User: A site on a winged helix-turn-helix domain-containing protein places exposed aromatic rings among acidic and basic side chains. How can a nanobody cover the rings while accommodating the charges?

Target: MRYSGDWMSLVDDRILEYIHENESGSPKEIMEEGRLQYSRQHVARRCRKLAEKGLLKHLGNAVYMITNEGEAYLEGRLDTQNWVYINNGDGSATSGVEDSKSSSEEQES

Starting nanobody: QLQLVESGGGLVQAGGSMRLSCAASRNVIFDSMGWHRQAPGKQRELVAKIGTGGILYADSVKGRFTISRDNTKNTVYLQMNSLKVEDTAVYYCAAYNFASNQEYWGQGTQVTVSS

Predicted structure:
């Protein structure tokens, strides 16, 4: 389950999914190869917004790649309205009570 | 495993400046670091974040606040300029480690802006 901010719409999810699957992407590639029902100009505007919000990184020449934040969003680990992280395990104990304190990070992956 | 200690809060006159510091107990170069605040009677809100996707500011502080990182000191700063009474809140430092999927919070520091 994703936690999308009010500033996001379905096109943003489609862009992030395409770039995540293809390692990188440009508005032209996303529109043409992703077979999205959006104009290249609309996709370009959303790519710029996603980069402004830190979910994409602009590499130059209109090419973008996904950031760790963008991956976290797609996996339901980042709320892009409040910019807080969500436990993606059971997700029920997100109060910050240090439930994972003393645990090794490598053992949690 | 990761402890965050905020400092630099206090009382400041409206229009003034203040710098908050968040010292981390380890290297946080690869963590997403941020500042959140909670005013009395309100929900905690993002102020600024620095991560792999760059820097993000809340609209209410954009142009007045600057987040920065000093990796040699494992410290994240929030420079707050042109302070307003509405900036009065407890400010919390937060870190998120993408490898362990763990979020860490500091204890908070009070910032009070008097008119």
């Amino acid at each position: 389950m994703r936690y999308s901010g009010d500033w996001m719409s379905l096109v943003d999810d489609r862009i992030l999914e395409y770039i995540h699957e293809n390692e990188s992407g440009s508005p032209k590639e996303i529109m043409e190869e992703g077979r999205l029902q959006y104009s290249r100009q609309h996709v370009a505007r959303r790519c710029r917004k996603l980069a402004e919000k830190g979910l994409l990184k602009h590499l130059g020449n209109a090419v973008y790649m996904i950031t760790n934040e963008g991956e976290a969003y797609l996996e339901g680990r980042l709320d892009t309205q409040n910019w807080v992280y969500i436990n993606n395990g059971d997700g029920s104990a997100t109060s910050g009570v240090e439930d994972s304190k003393s645990s090794s990070e490598e053992q949690e992956s | 495993q990761l402890q965050l200690v905020e400092s630099g809060g206090g009382l400041v006159q409206a229009g003034g400046s203040m710098r908050l510091s968040c010292a981390a107990s380890r290297n946080v170069i690869f963590d997403s670091m941020g500042w959140h605040r909670q005013a009395p009677g309100k929900q905690r809100e993002l102020v600024a974040k620095i991560g792999t996707g760059g820097i993000l500011y809340a609209d209410s502080v954009k142009g007045r606040f600057t987040i920065s990182r000093d990796n040699t000191k494992n410290t994240v700063y929030l420079q707050m300029n042109s302070l307003k009474v509405e900036d009065t809140a407890v400010y919390y430092c937060a870190a998120y480690n993408f490898a362990s999927n763990q979020e860490y919070w500091g204890q908070g520091t009070q910032v009070t802006v008097s008119s």

Expert: Every structure and binding effect here is inferred by computation, not observed in an experiment. Numbering is sequential along each chain, without an antibody scheme.

Initially, the binder's CDR2 meets target Asn68, Glu69 and Trp83, while CDR3 reaches target Arg77 and Tyr85. Each candidate is made from, and compared with, the template, meaning the best design so far.

User: What does E103Q do in CDR3?

Expert: E103Q is predicted to be advantageous and enters the template. Binder Glu103 rests against target Tyr85. Glutamine keeps that contact and adds a hydrogen bond to its backbone, plausibly because an amide can donate where a carboxylate cannot. As the binder resettles, its His36 bonds to the backbone of target Trp83 and its Thr52 leaves target Asn68.

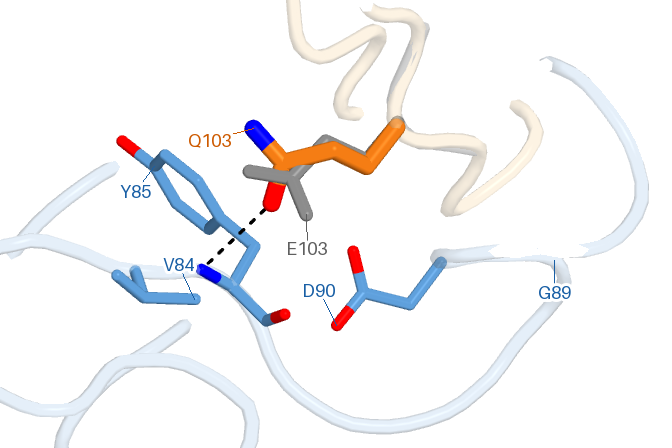
E103Q near target Val84 and Tyr85, with the old side chain gray, the new one orange and target residues blue. Only one of the repeated predictions is pictured each time, with dashes for its possible hydrogen bonds; the description keeps to bonds found in a majority of the models.

User: What about S32Y/Y104P, in CDR1 and CDR3?

Expert: This candidate is expected to be a weaker binder. Binder Ser32 hydrogen-bonds to target Tyr85; the larger tyrosine still touches that ring but bonds to the backbone of target Trp83 instead. Binder position 104 makes no lasting contact either way, although proline could constrain the loop, so either mutation may be responsible.

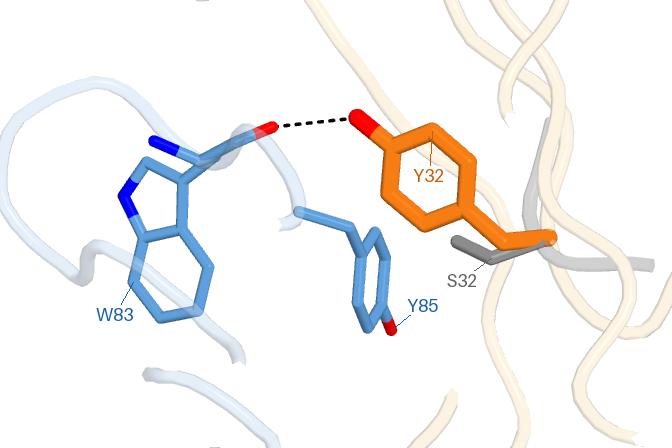
S32Y beside target Trp83 and Tyr85.

User: And N101K/Y104R?

Expert: The pair is predicted to be tolerated, without gain, so the template stays. Binder Lys101 still touches target Arg77, but replaces asparagine's hydrogen bond with a nearby like charge. Binder Arg104 finds no steady partner. The contacts do not explain why this costs so little.

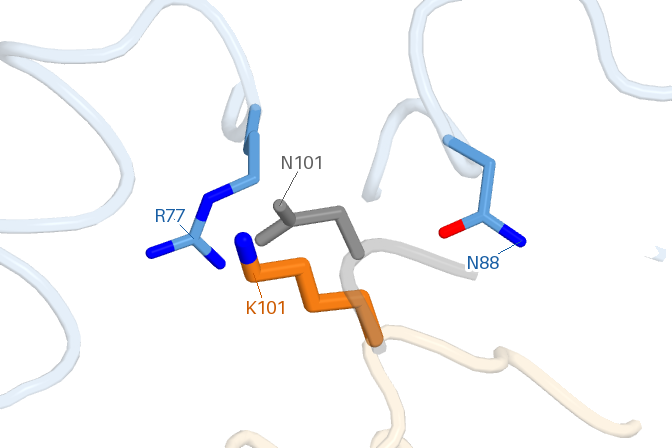
N101K near target Arg77 and Asn88.

User: How does L56I fare in CDR2?

Expert: L56I is computed to be strongly unfavorable. Both isomers lie against target Lys53 and Trp83, so no lost partner accounts for it. Isoleucine branches closer to the backbone, which may fit poorly and cause the accompanying movement of the binder.

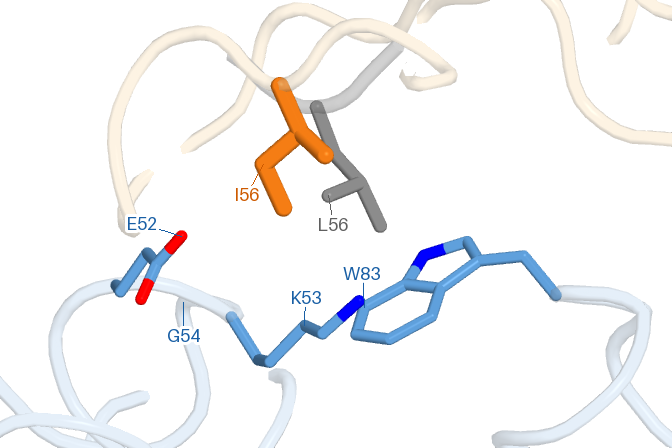
L56I beside target Lys53 and Trp83.

User: What happens with F98V/Q103N?

Expert: A much weaker binder is expected. Binder Phe98 spans target Asn68, Glu69 and Tyr85, whereas valine reaches only Asn68. Binder Asn103 preserves glutamine's contacts with target Tyr85. Losing the broad ring is therefore the likelier cause, though the pair does not isolate it.

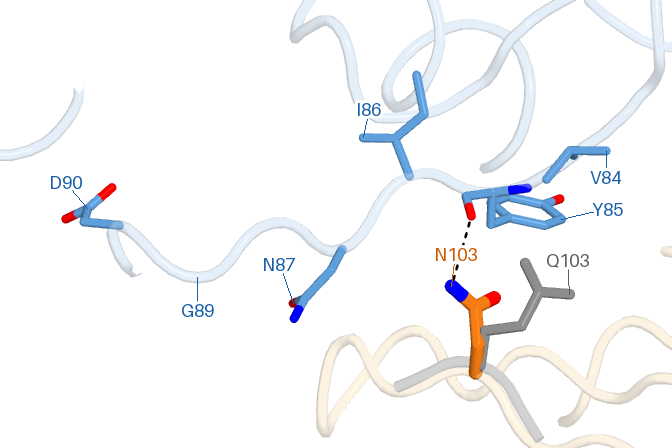
Q103N near target Tyr85 and Asn87.

User: What does G53S change?

Expert: G53S is computed to be about neutral and is not kept. The backbone of binder Gly53 hydrogen-bonds to target Glu69. Serine makes its own bond there and touches target Thr67, but binder Thr52 loses its bonds to that glutamate, so gains and losses may cancel.

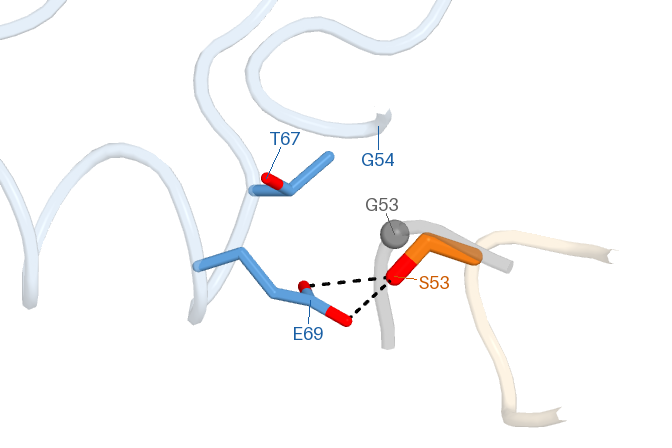
G53S beside target Thr67 and Glu69.

User: And Y96L/F98Y, both in CDR3?

Expert: Together they are predicted to be severely damaging. In the template, binder Tyr96 hydrogen-bonds to target Arg77 and joins binder Phe98 against target Tyr85. Leucine cannot make that bond, but the candidate cannot be placed reliably, leaving its contacts unknown.

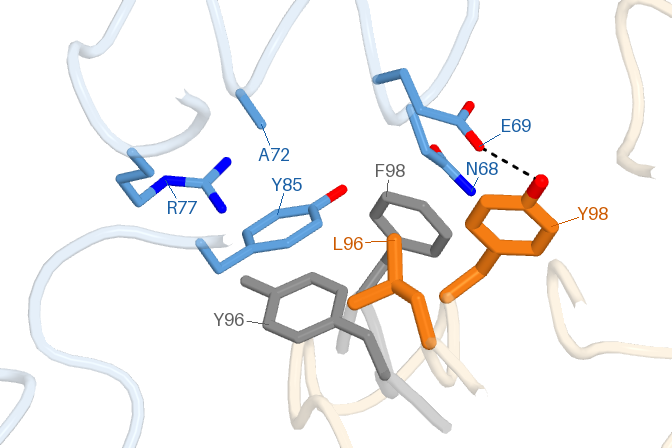
Y96L/F98Y with target Glu69, Arg77 and Tyr85.

User: What is the prediction for T52A/G53R?

Expert: It is computed to be highly unfavorable. Both original binder residues hydrogen-bond to target Glu69. Alanine removes a hydroxyl, and arginine may be too bulky despite its complementary charge. No dependable bound structure emerges to support either explanation.

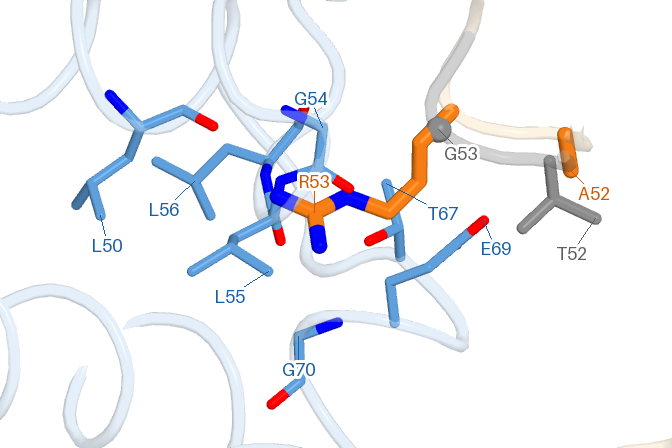
T52A/G53R overlaid on the template's pose, near target Thr67 and Glu69.

User: How about G51L/S100E?

Expert: This pair is predicted to be tolerated, leaving the template unchanged. Binder Gly51 only grazes target Glu69, while leucine lies against it and target Gly54. Binder Thr52 also reaches target Thr67. Perhaps offsetting this, target Glu69 loses its salt bridge with binder Lys49 and its bond to binder Gly53. Binder position 100 stays unengaged.

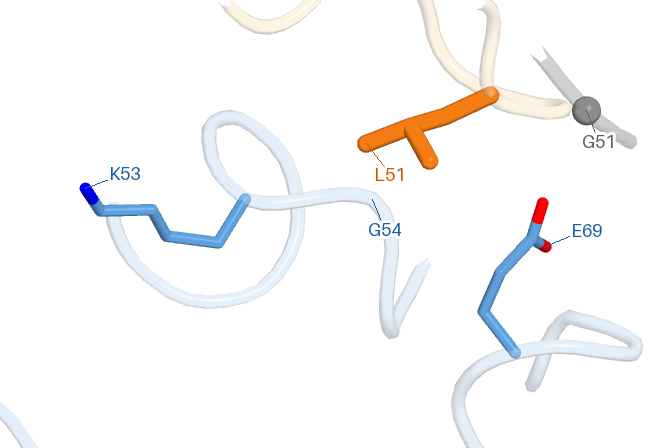
G51L beside target Gly54 and Glu69.

User: What does G53K do alone?

Expert: G53K is expected to give a far weaker binder, with no trustworthy placement. Lysine might seem suited to target Glu69, but glycine binds that residue through its backbone, and a long charged side chain may disrupt the arrangement.

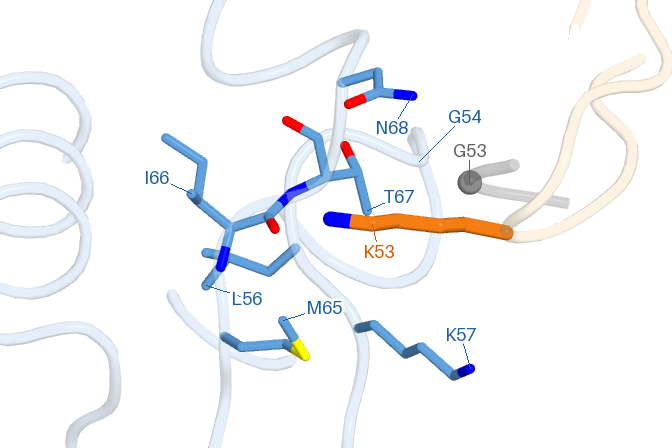
G53K overlaid on the template's pose, near target Lys57 and Thr67.

User: And T52R/N101S?

Expert: The combination is predicted to be very damaging. It replaces binder Thr52, which bonds to target Glu69, and binder Asn101, which bonds to target Arg77. Disturbing both polar attachments could explain this, but the new geometry is uncertain.

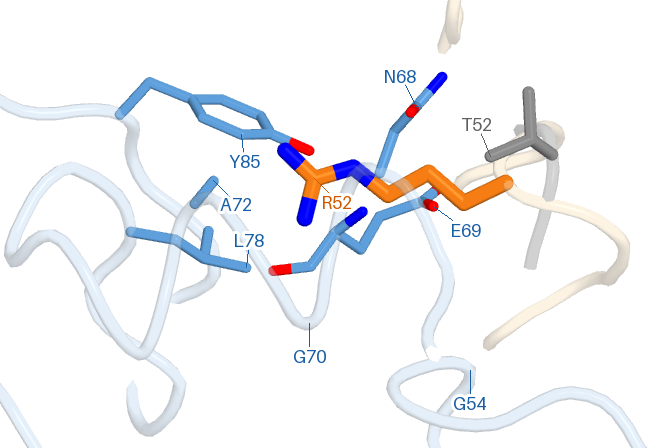
T52R superimposed on the template's pose, near target Asn68 and Glu69.

User: What follows from G53D/Q103E?

Expert: This candidate is computed to be strongly unfavorable, and its contacts are unresolved. Q103E removes the amide associated with the bond to target Tyr85's backbone. G53D puts an acid where glycine meets target Glu69, possibly adding repulsion.

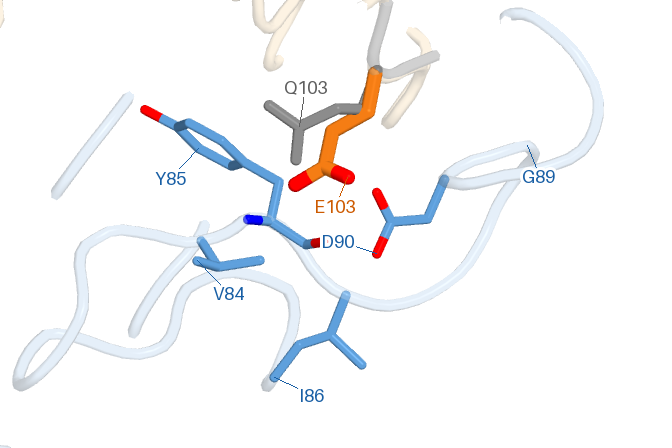
Q103E overlaid on the template's pose, near target Tyr85 and Asp90.

User: How does S32R/N101Y compare?

Expert: It is expected to be a weaker binder. Binder Arg32 exchanges serine's hydrogen bond to target Tyr85 for a salt bridge with target Glu69, while binder Tyr101 touches target Arg77 without asparagine's bond. Binder Lys49 gains a bond to target Lys53's backbone, but binder Thr52 and Gly53 lose theirs to target Glu69. The salt bridge may thus come at CDR2's expense.

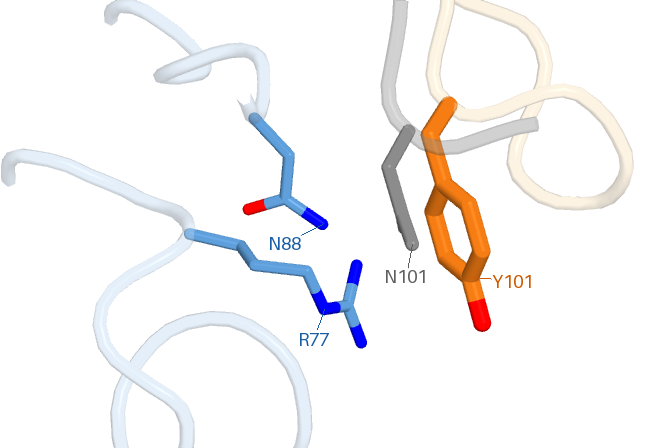
N101Y near target Arg77 and Asn88.

User: And N97S/N101Y?

Expert: N97S/N101Y is computed to be favorable, and both mutations join E103Q in the template. Binder Tyr101 again gives up the hydrogen bond but lies against target Arg77, and aromatic rings generally suit arginine's flat cation. The binder adjusts, returning its Thr52 to target Asn68. Binder position 97 has no stable contact before or after, yet could shape the loop, so neither mutation earns sole credit.

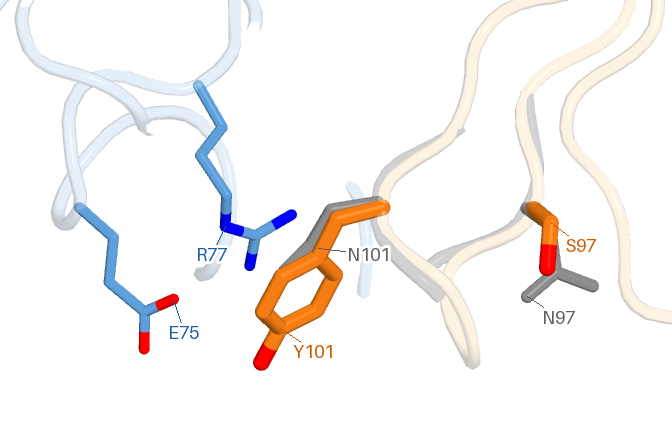
N97S/N101Y with target Glu75 and Arg77.

User: What about S32F/Y96R?

Expert: The pair is predicted to be severely damaging, with no credible bound arrangement. Binder Ser32 and Tyr96 ordinarily hydrogen-bond to target Tyr85 and Arg77, respectively. Phenylalanine lacks serine's hydroxyl, and the new arginine may repel the target's.

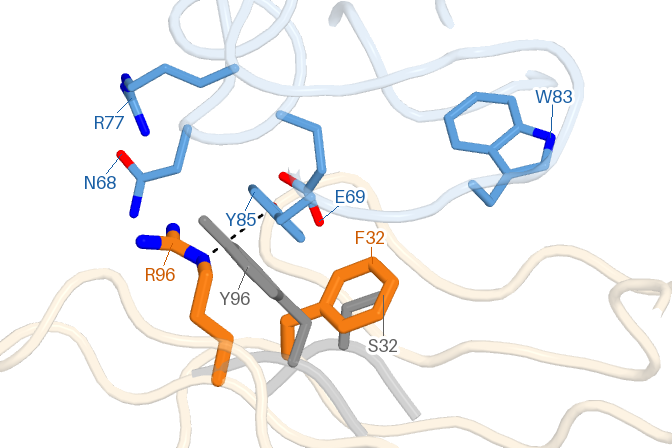
S32F/Y96R with target Arg77, Trp83 and Tyr85.

User: What does Y96F/F98R do?

Expert: A far weaker binder is expected. It loses the hydroxyl through which binder Tyr96 engages target Arg77, along with the ring that binder Phe98 lays against target Asn68 and Glu69. Either loss could matter, and the replacements cannot be located with confidence.

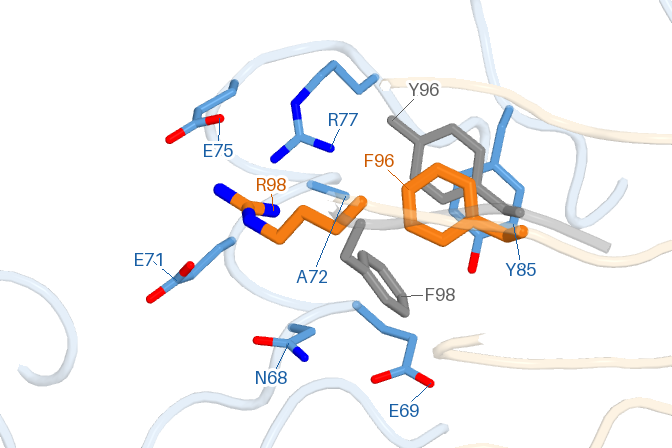
Y96F/F98R superimposed on the template's pose, near target Glu69, Arg77 and Tyr85.

User: And G51L/G53V in CDR2?

Expert: G51L/G53V is predicted to be advantageous, and the template takes both. Binder Leu51 makes fuller contact with target Glu69, while binder Val53 trades glycine's bond to that residue for contact with target Lys57. The binder repositions, bringing its Trp105 against target Val84, although its Lys49 loses the salt bridge to target Glu69 and its Thr52 leaves target Asn68. Added nonpolar contact may outweigh these polar losses, but neither mutation is isolated.

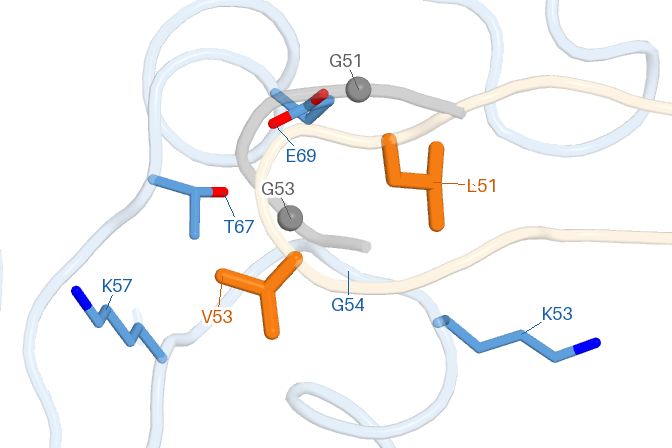
G51L/G53V near target Lys57 and Glu69.

User: How does V53L/F98Y fare?

Expert: It is computed to be highly unfavorable. Binder Leu53 touches target Lys57, as valine does. Binder Tyr98 keeps target Asn68 and Tyr85, even hydrogen-bonding to the latter, but loses phenylalanine's contact with target Glu69. Extra bulk at either position may displace the binder, though the contacts hardly explain so large a penalty.

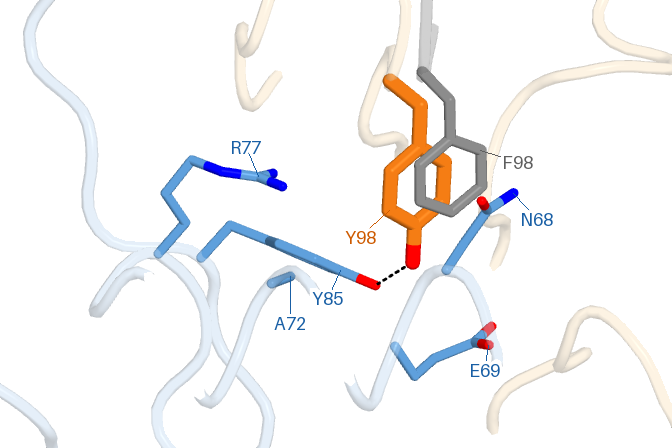
F98Y among target Asn68, Glu69 and Tyr85.

User: What happens with L51Y/Y96K?

Expert: This candidate is predicted to be very damaging, and its placement is uncertain. Tyrosine may crowd the space where binder Leu51 meets target Glu69. Lysine removes binder Tyr96's ring from target Tyr85 and could bring positive charge toward target Arg77.

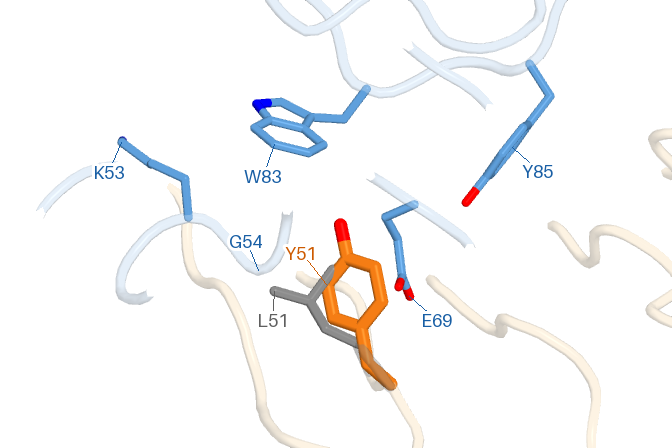
L51Y overlaid on the template's pose, near target Gly54 and Glu69.

User: Which design is best overall?

Expert: The template carrying G51L/G53V/N97S/N101Y/E103Q is expected to be a much stronger binder than the starting nanobody, and its interface is modelled with confidence.

Final sequence: QLQLVESGGGLVQAGGSMRLSCAASRNVIFDSMGWHRQAPGKQRELVAKILTVGILYADSVKGRFTISRDNTKNTVYLQMNSLKVEDTAVYYCAAYSFASYQQYWGQGTQVTVSS

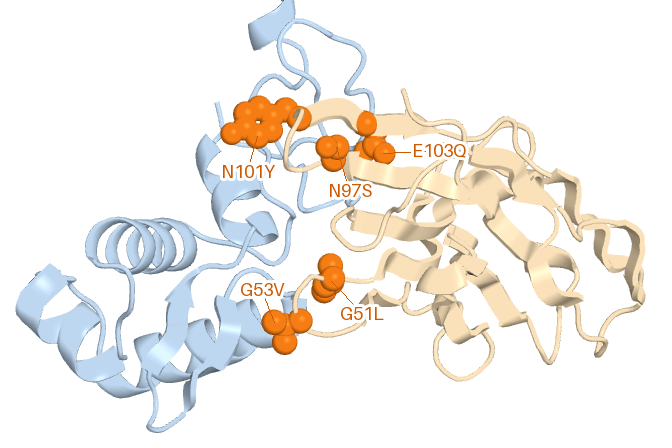
The final complex, with the target pale blue, the binder pale orange and side chains that differ from the start as orange spheres.

User: What does this target want from a binder?

Expert: The predictions favor aromatic cover from CDR3: binder Tyr96 against target Arg77 and Tyr85, binder Phe98 across target Asn68, Glu69 and Tyr85, and binder Tyr101, introduced together with Ser97, beside target Arg77. At binder position 103, they prefer glutamine, which bonds to the target backbone, over glutamate.

In CDR2, they favor binder Thr52 hydrogen-bonding to target Glu69, flanked by the moderately sized nonpolar pair Leu51 and Val53. Binder Leu46, Lys49 and Leu56 cover target Trp83, and the small binder Ser32 fits beside target Tyr85.

The clearest things to avoid in the binder are isoleucine at 56 and lysine at 53, each predicted to be very damaging alone. Candidates that enlarge Ser32 or replace Thr52, Tyr96 or Phe98 are all expected to bind more weakly, although that evidence comes only from paired mutations.